The target is a YbaB/EbfC family DNA-binding protein from Rhodococcus.

Target sequence: MLEDVMAGLGEVTAEAMSVDGRVWVQVDGGGGMIALHLAESACRLEAAELSAAILATAHEAARIAARKRDRLLSDLRESFR

Starting nanobody, numbered sequentially along the chain: EVQLVESGGGVVQPGGSLRLSCAASGFTIRDASLYWYRQAAGIERELIASIDTDDFTYYVDSVKGRFTISRDNSENTMYLQMNSLRAEDTGLYYCAARPRIPRSPGEPFVYWGQGTLVTVSS

Structure prediction before any mutation:
């Protein structure tokens, strides 16, 4: 049980896609970016607009990673009851 | 060949419900990240819901609590249950999938369906 939860924490990844579909980000369990994909049409955005989209998408992926981590920790807490 | 086919669109009154289907072939939806997008007239396509391979779901605020994304791995089909529909939900609804991260330059990153029309008449 504990070993399963600890292994699961090490394997957490999450991904998100931007609202317009031009940016995709994958993060690890701590929210660190491990992959980034930009559609060809993303290259036509202004630099500030593209940067904002990447940041927003990375934040969304990190929120999902946090939810996955919290679910595993919640499962661990329940296993001690 | 990867293919996504949407169905279930139609005309519905405000407050009504519709269930959209996205039948997949050429890959197993269990192994893919799956998305619903919509496009209203004069507006760029926007993400409204997603479900990943761990069954974690995402919804934009405008649909949260009203729409539910799900998948049936045995039917290789994704669904979008839309409740409490509003006029602003009118548009073309597309399913999309990322079956895997591409390993060659010619392979699409995301596969798209052709769209199904939802009209919420006021």
């Amino acid at each position: 049980m504990l070993e399963d939860v600890m292994a699961g924490l090490g394997e957490v990844t999450a991904e998100a896609m931007s609202v317009d579909g031009r940016v995709w980000v994958q993060v690890d369990g701590g929210g660190g970016m491990i992959a980034l994909h930009l559609a060809e049409s993303a290259c036509r955005l202004e630099a500030a607009e593209l940067s904002a989209a990447i940041l927003a998408t990375a934040h969304e992926a990190a929120r999902i990673a946090a939810r996955k981590r919290d679910r595993l920790l919640s499962d661990l807490r329940e296993s001690f009851r | 060949e990867v293919q996504l086919v949407e169905s279930g669109g139609g005309v519905v009154q405000p407050g009504g419900s519709l269930r959209l289907s996205c039948a997949a072939s050429g890959f197993t939806i269990r192994d893919a990240s799956l998305y619903w997008y919509r496009q209203a007239a004069g507006i760029e396509r926007e993400l409204i819901a997603s479900i990943d391979t761990d069954d974690f779901t995402y919804y934009v605020d405008s649909v949260k609590g009203r729409f539910t994304i799900s998948r049936d791995n045995s039917e290789n089909t994704m669904y979008l249950q839309m409740n409490s529909l509003r006029a602003e939900d009118t548009g073309l609804y597309y399913c999309a999938a990322r079956p895997r991260i591409p390993r060659s330059p010619g392979e699409p990153f995301v596969y798209w369906g052709q769209g199904t029309l939802v009209t919420v008449s006021s």

Every structure and binding outcome here comes from computational prediction, not from measurement.

## Mutant 1

What is the predicted consequence of F56D/Y58D for target engagement?

Probably stronger engagement. In the binder's CDR2, Phe56 lies against target Arg67, Lys68 and Arg71, and Tyr58 against target Glu60. Their replacements form salt bridges along this basic target helix, Asp56 with Arg67 and Arg71, and Asp58 with Arg63 and Arg67. The charge pairing plausibly outweighs placing Asp58 near Glu60, though neither mutation is tested alone. Both carry forward.

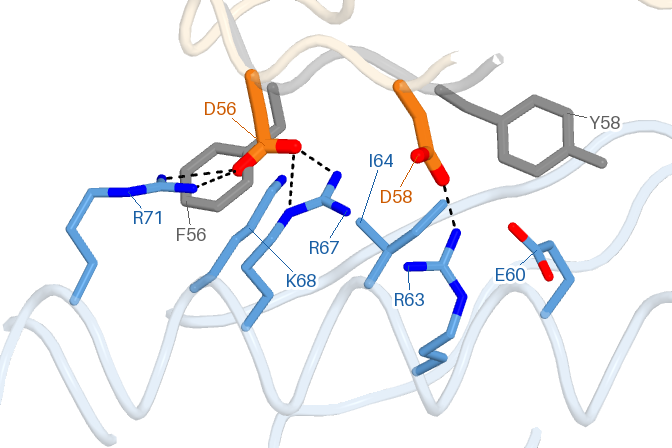
F56D/Y58D beside target Glu60, Arg63, Arg67 and Arg71, with old side chains gray, new ones orange and target residues blue. In every panel, a dashed line is a polar contact in that particular model; the discussion ignores those that don't recur across predictions.

## Mutant 2

After Y35R/D58Y/R98Q/F109D, does predicted binding go down?

Yes, it falls far below the best design so far, and the binder cannot be placed reliably. The mutations remove Asp58's charge, two partners of target Glu15 (Tyr35 and Arg98), and the Phe109 ring that meets target Trp24 and His37. Any of these losses could contribute.

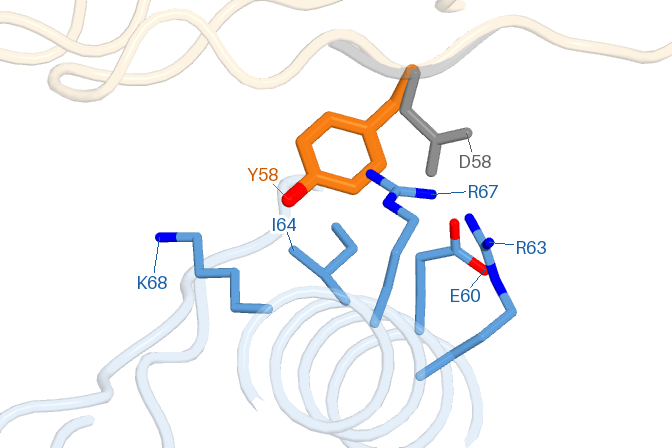
D58Y, laid onto the earlier design's pose, near target Glu60, Arg63 and Arg67.

## Mutant 3

Does T28D/D54S/D56F/V110A make the association less stable?

Yes, it is predicted to be far less stable. Binder Asp54 and Asp56 supply salt bridges to the target helix, Val110 touches target Met17, and Thr28 has no steady partner. With all four replaced, no dependable pose emerges, so the contacts cannot identify the cause.

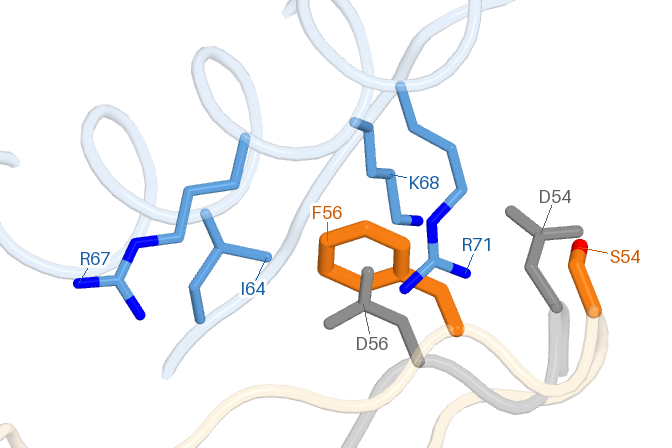
D54S/D56F near target Arg67, Lys68 and Arg71.

## Mutant 4

What happens to binding with D56E/D58Y/R98S/F109Y?

Predicted binding gets weaker. Binder Glu56 preserves the salt bridges to target Arg67 and Arg71, and Tyr109 still meets target Trp24 and His37. However, Tyr58 finds no steady partner in place of Asp58's salt bridges, and target Glu15 loses its bonds to binder positions 35 and 98. These polar losses may explain the decline.

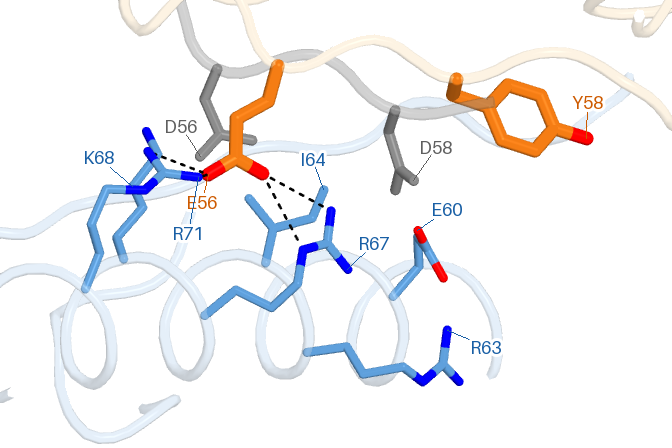
D56E/D58Y near target Arg63, Arg67 and Arg71.

## Mutant 5

How does binding shift, if at all, with D52T/D58S?

The prediction shifts sharply downward, leaving the pose uncertain. Binder Asp52 pairs with target Lys68, and Asp58 with target Arg63 and Arg67. Neutral hydroxyl groups cannot make those salt bridges, so CDR2 probably loses much of its attraction to the helix.

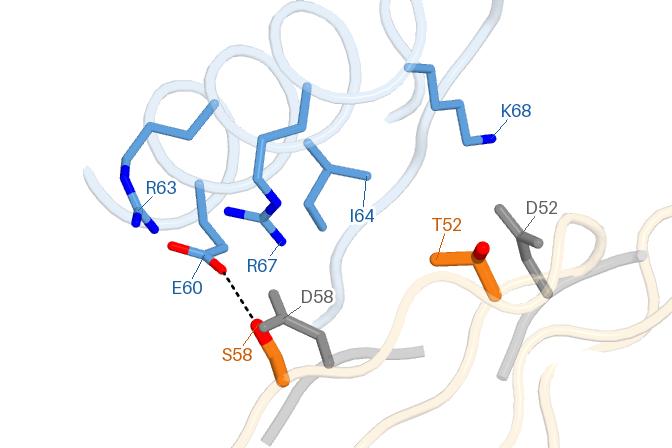
D52T/D58S near target Arg63, Arg67 and Lys68.

## Mutant 6

What is the predicted consequence of I101N for target engagement?

Probably no change. Neither isoleucine nor asparagine holds a steady target contact from this CDR3 position, which may be why its polarity matters little. Mutant 1 remains the best design so far.

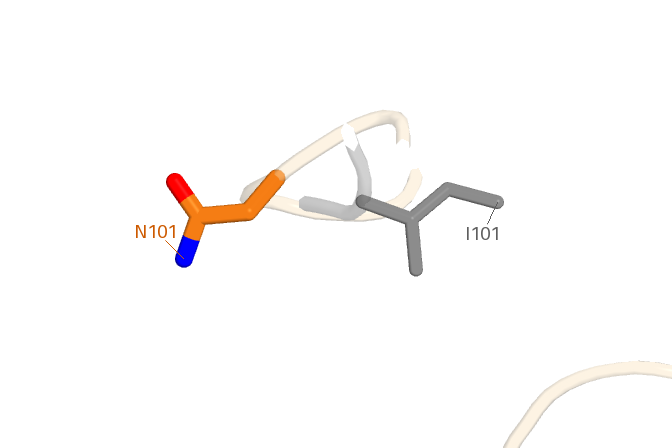
I101N, with no target residue close enough to be drawn.

## Mutant 7

After Y35A/D58G, does predicted binding go down?

Yes, steeply, and the model settles on no trustworthy arrangement. In CDR1, Tyr35 hydrogen-bonds to target Glu15 and rests on target Met17. Alanine lacks both the hydroxyl and the ring, while Gly58 offers no charge to the target's arginines. Two separate patches probably suffer at once.

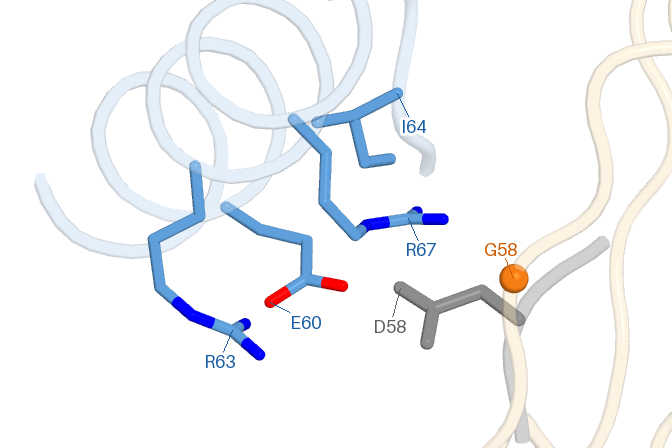
D58G near target Glu60, Arg63, Ile64 and Arg67.

## Mutant 8

Does Y35K/R98S/F109I/V110I make the association less stable?

Yes, the computed association is much less stable, with no reliable pose. All four original side chains face the target's strands, together contacting its Glu15, Met17, Trp24 and His37. CDR2 is unchanged, which suggests that its salt bridges cannot hold the complex by themselves.

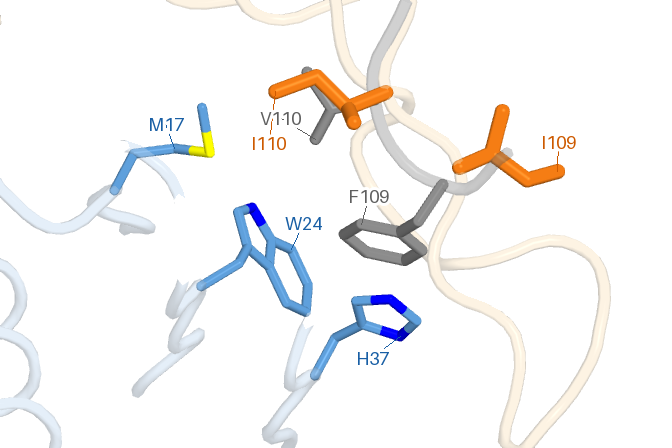
F109I/V110I, laid onto the earlier design's pose, near target Met17, Trp24 and His37.

## Mutant 9

What happens to binding with I29L/D56F?

Predicted binding improves. Binder position 56 trades two salt bridges for a ring lying across target Ile64, Arg67, Lys68 and Arg71. Arginine and lysine have long hydrocarbon stems, so a basic patch can also suit an aromatic group. Elsewhere, binder Arg98 exchanges its salt bridge with target Glu15 for a hydrogen bond to target His37.

Binder position 29 has no steady contact before or after, but could act indirectly. The result suggests that Asp58 is the more useful half of mutant 1. Both new mutations carry forward.

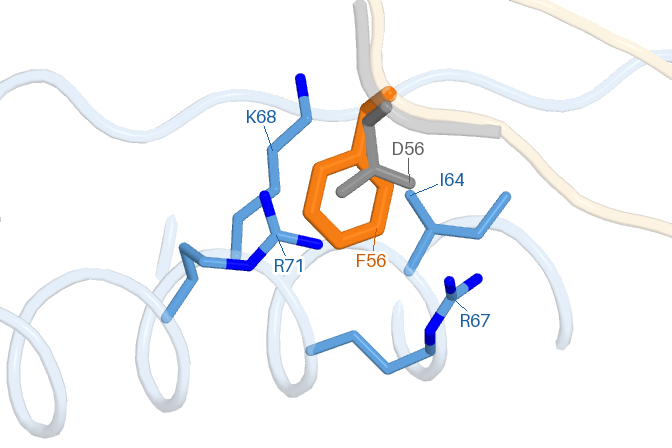
D56F against target Ile64, Arg67, Lys68 and Arg71.

## Mutant 10

How does binding shift, if at all, with D54E/F56Q/R98Y/F109E?

It is predicted to shift far downward, and the binder's placement becomes unclear. In the best design so far, Phe109 nestles among target Met17, Arg22, Val23, Trp24, His37, Leu38 and Ala39. Burying a glutamate there is probably costly, although losing the binder's Phe56 ring or altering its Asp54 and Arg98 may also matter.

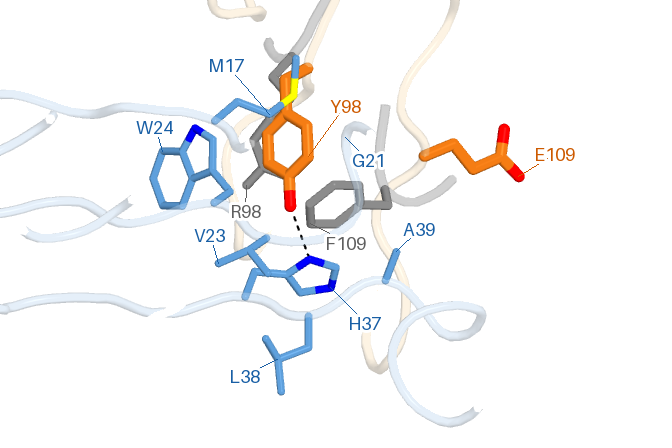
R98Y/F109E near target Met17, Val23, Trp24 and His37.

## Mutant 11

What is the predicted consequence of Y35V/F56W for target engagement?

Probably much weaker engagement, with no credible pose. Valine cannot reproduce binder Tyr35's hydrogen bond to target Glu15, and tryptophan may fit the target helix less well than phenylalanine. The two effects cannot be separated here.

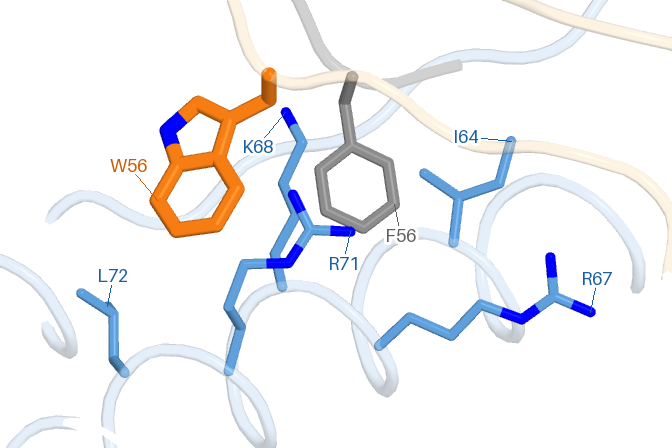
F56W near target Ile64, Arg67, Lys68, Arg71 and Leu72.

## Mutant 12

After D58Q/F109Q, does predicted binding go down?

Yes, a long way, and the binder changes position. Its Gln58 leaves the helix and hydrogen-bonds to the backbone of target Glu15 and Met17, while Gln109 keeps none of Phe109's contacts. Framework Tyr37 also loses its bonds to the backbone of target Ser18 and Gly21. Together, Asp58 and Phe109 appear to help set the binder's orientation.

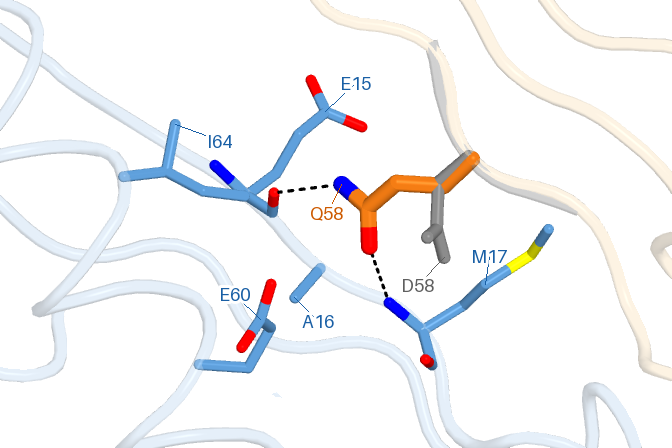
D58Q, with the old binder laid onto the new pose, near target Glu15, Ala16, Met17, Glu60 and Ile64.

## Mutant 13

Does T57P make the association less stable?

No, the modelled association becomes more stable. Binder position 57 keeps its backbone hydrogen bond to target Arg67. Binder Asp52 now touches target Glu15, and binder Lys64 approaches the like-charged target Arg63, neither of which readily explains a gain. Proline may instead stiffen the backbone between Phe56 and Asp58 in a useful shape. T57P carries forward.

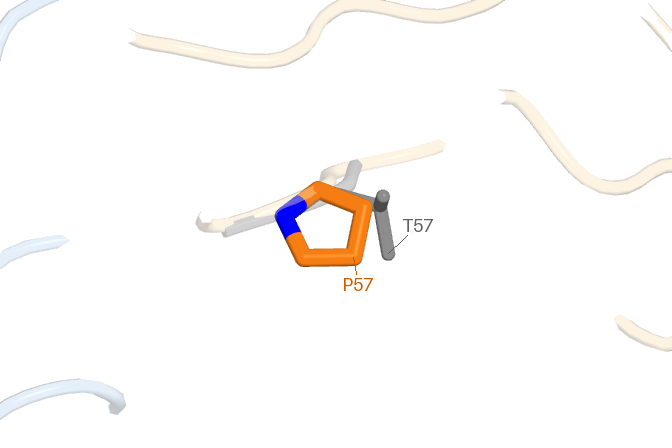
T57P, with no target residue drawn.

## Mutant 14

What happens to binding with T28N/D31F/I101N/V110A?

It improves in the prediction. Binder positions 28, 31 and 101 have no steady contacts either way, and Ala110 gives up Val110's contact with target Met17. The gains appear in the framework, where Arg45 bonds to the backbone of target Asp20 and Trp112 meets target Gly21. A smaller residue at 110 might let that target loop approach, but no single mutation can be credited. All four carry forward.

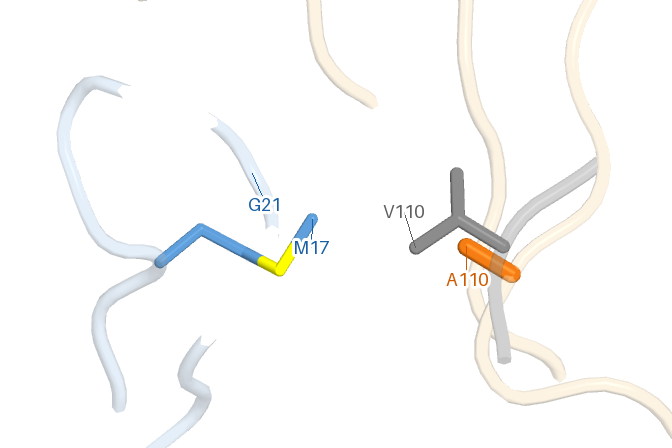
V110A near target Met17 and Gly21.

## Mutant 15

How does binding shift, if at all, with F56W/R98I?

Computed binding shifts strongly downward. Binder Trp56 misses target Ile64, which Phe56 reaches, and neighboring Pro57 loses its bond to target Arg67. Binder Ile98 still lies against target Met17 and Trp24 but lacks arginine's hydrogen bond to target His37. Hydrophobic bulk seems a poor substitute for these specific fits.

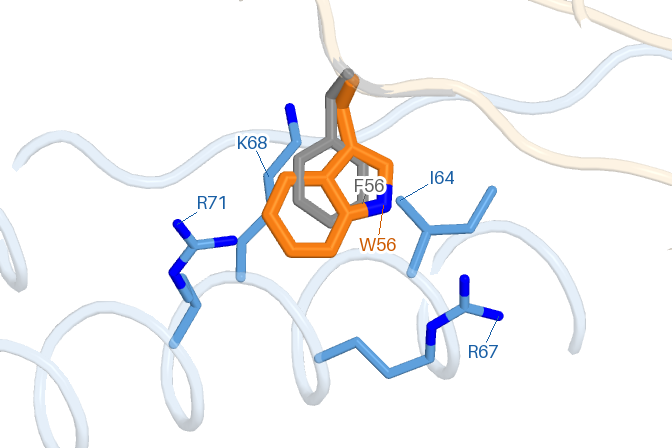
F56W beside target Ile64, Arg67, Lys68 and Arg71.

## Mutant 16

What is the predicted consequence of P57T/D58Y for target engagement?

Probably weaker engagement. Both mutations restore starting residues. Binder Thr57 retains the backbone bond to target Arg67, but Tyr58 only rests on target Glu60, giving up the salt bridges to target Arg63 and Arg67. The framework contacts gained in mutant 14 also disappear. The lost charge is a plausible cause, though removing the favorable proline probably contributes.

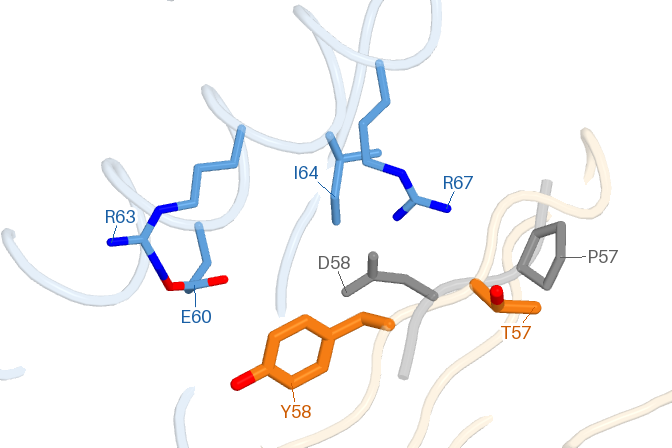
P57T/D58Y near target Glu60, Arg63, Ile64 and Arg67.

## Mutant 17

After D54S/R100S, does predicted binding go down?

No, it stays about level. Binder Ser54 only grazes target Lys68, where Asp54 forms a salt bridge, and binder position 100 has no steady contact either way. That bridge seems dispensable, perhaps because binder Asp52 pairs with the same lysine. Neither mutation is kept.

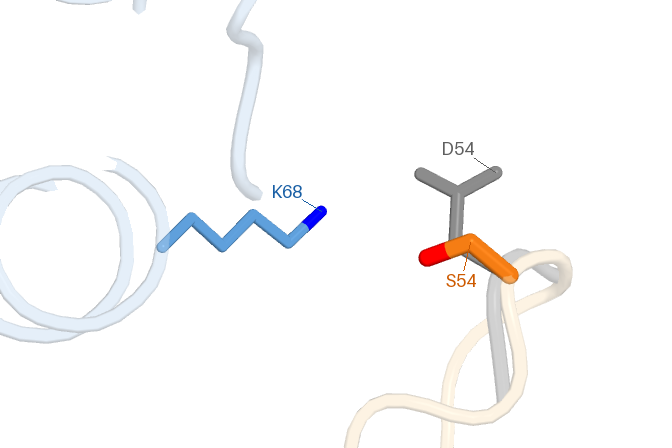
D54S beside target Lys68.

## Mutant 18

Does F109D make the association less stable?

Yes, it is expected to be far less stable. Binder Asp109 touches and hydrogen-bonds to target His37 but abandons the rest of the ring's pocket. Framework Tyr37, Arg45 and Leu47 also lose contacts with the target loop from Val19 to Gly21, and new packing by Tyr37 and Trp112 does not compensate. This single mutation isolates position 109, where a small charged group apparently cannot replace the ring.

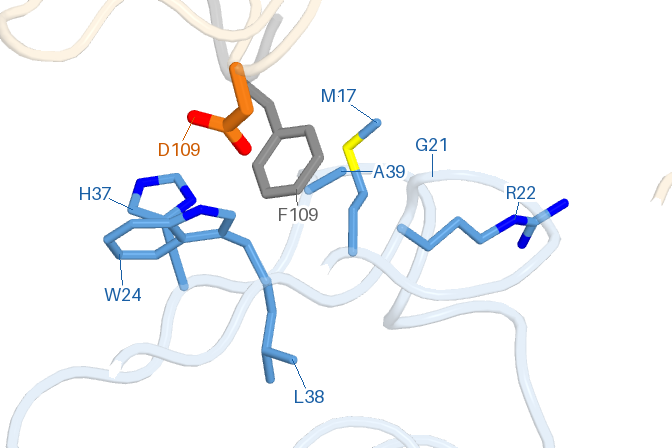
F109D among target Met17, Arg22, Trp24, His37, Leu38 and Ala39.

## What the predictions favor

The best design overall is mutant 14, which differs from the start by T28N/I29L/D31F/T57P/Y58D/I101N/V110A. Its predicted binding is far better than the starting nanobody's, and its interface is modelled with confidence.

Final sequence: EVQLVESGGGVVQPGGSLRLSCAASGFNLRFASLYWYRQAAGIERELIASIDTDDFPDYVDSVKGRFTISRDNSENTMYLQMNSLRAEDTGLYYCAARPRNPRSPGEPFAYWGQGTLVTVSS

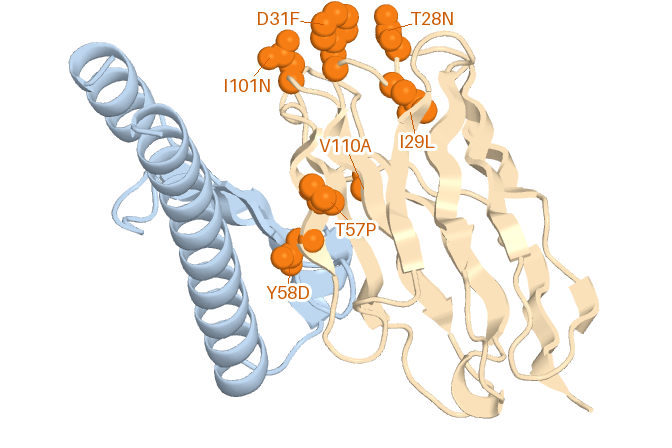
The final complex, with the target pale blue, the binder pale orange and side chains that differ from the start as orange spheres.

Against the target's basic helix, the predictions favor a CDR2 that combines charge with shape. Binder Asp58 pairs with target Arg63 and Arg67, and Asp52 with target Lys68. Between them, Phe56 covers target Ile64 and the nearby basic side chains, while Pro57 may steady the backbone. The acid at binder position 54 appears optional.

Against the target's strands, they favor binder Phe109 in the pocket around target Met17, Trp24 and His37, with Arg98 bonding to target His37 and Tyr35 to target Glu15. The evidence for Tyr35 and Arg98 comes only from combined mutations. Framework Tyr37, Arg45, Leu47 and Trp112 hold the target loop from Ser18 to Gly21 through backbone hydrogen bonds and packing, though no mutant tests them directly.

The predictions argue most directly against an acid at binder position 109. They also disfavor every tested combination that neutralizes Asp52 or Asp58, replaces Tyr35 or Arg98, or enlarges Phe56 to tryptophan.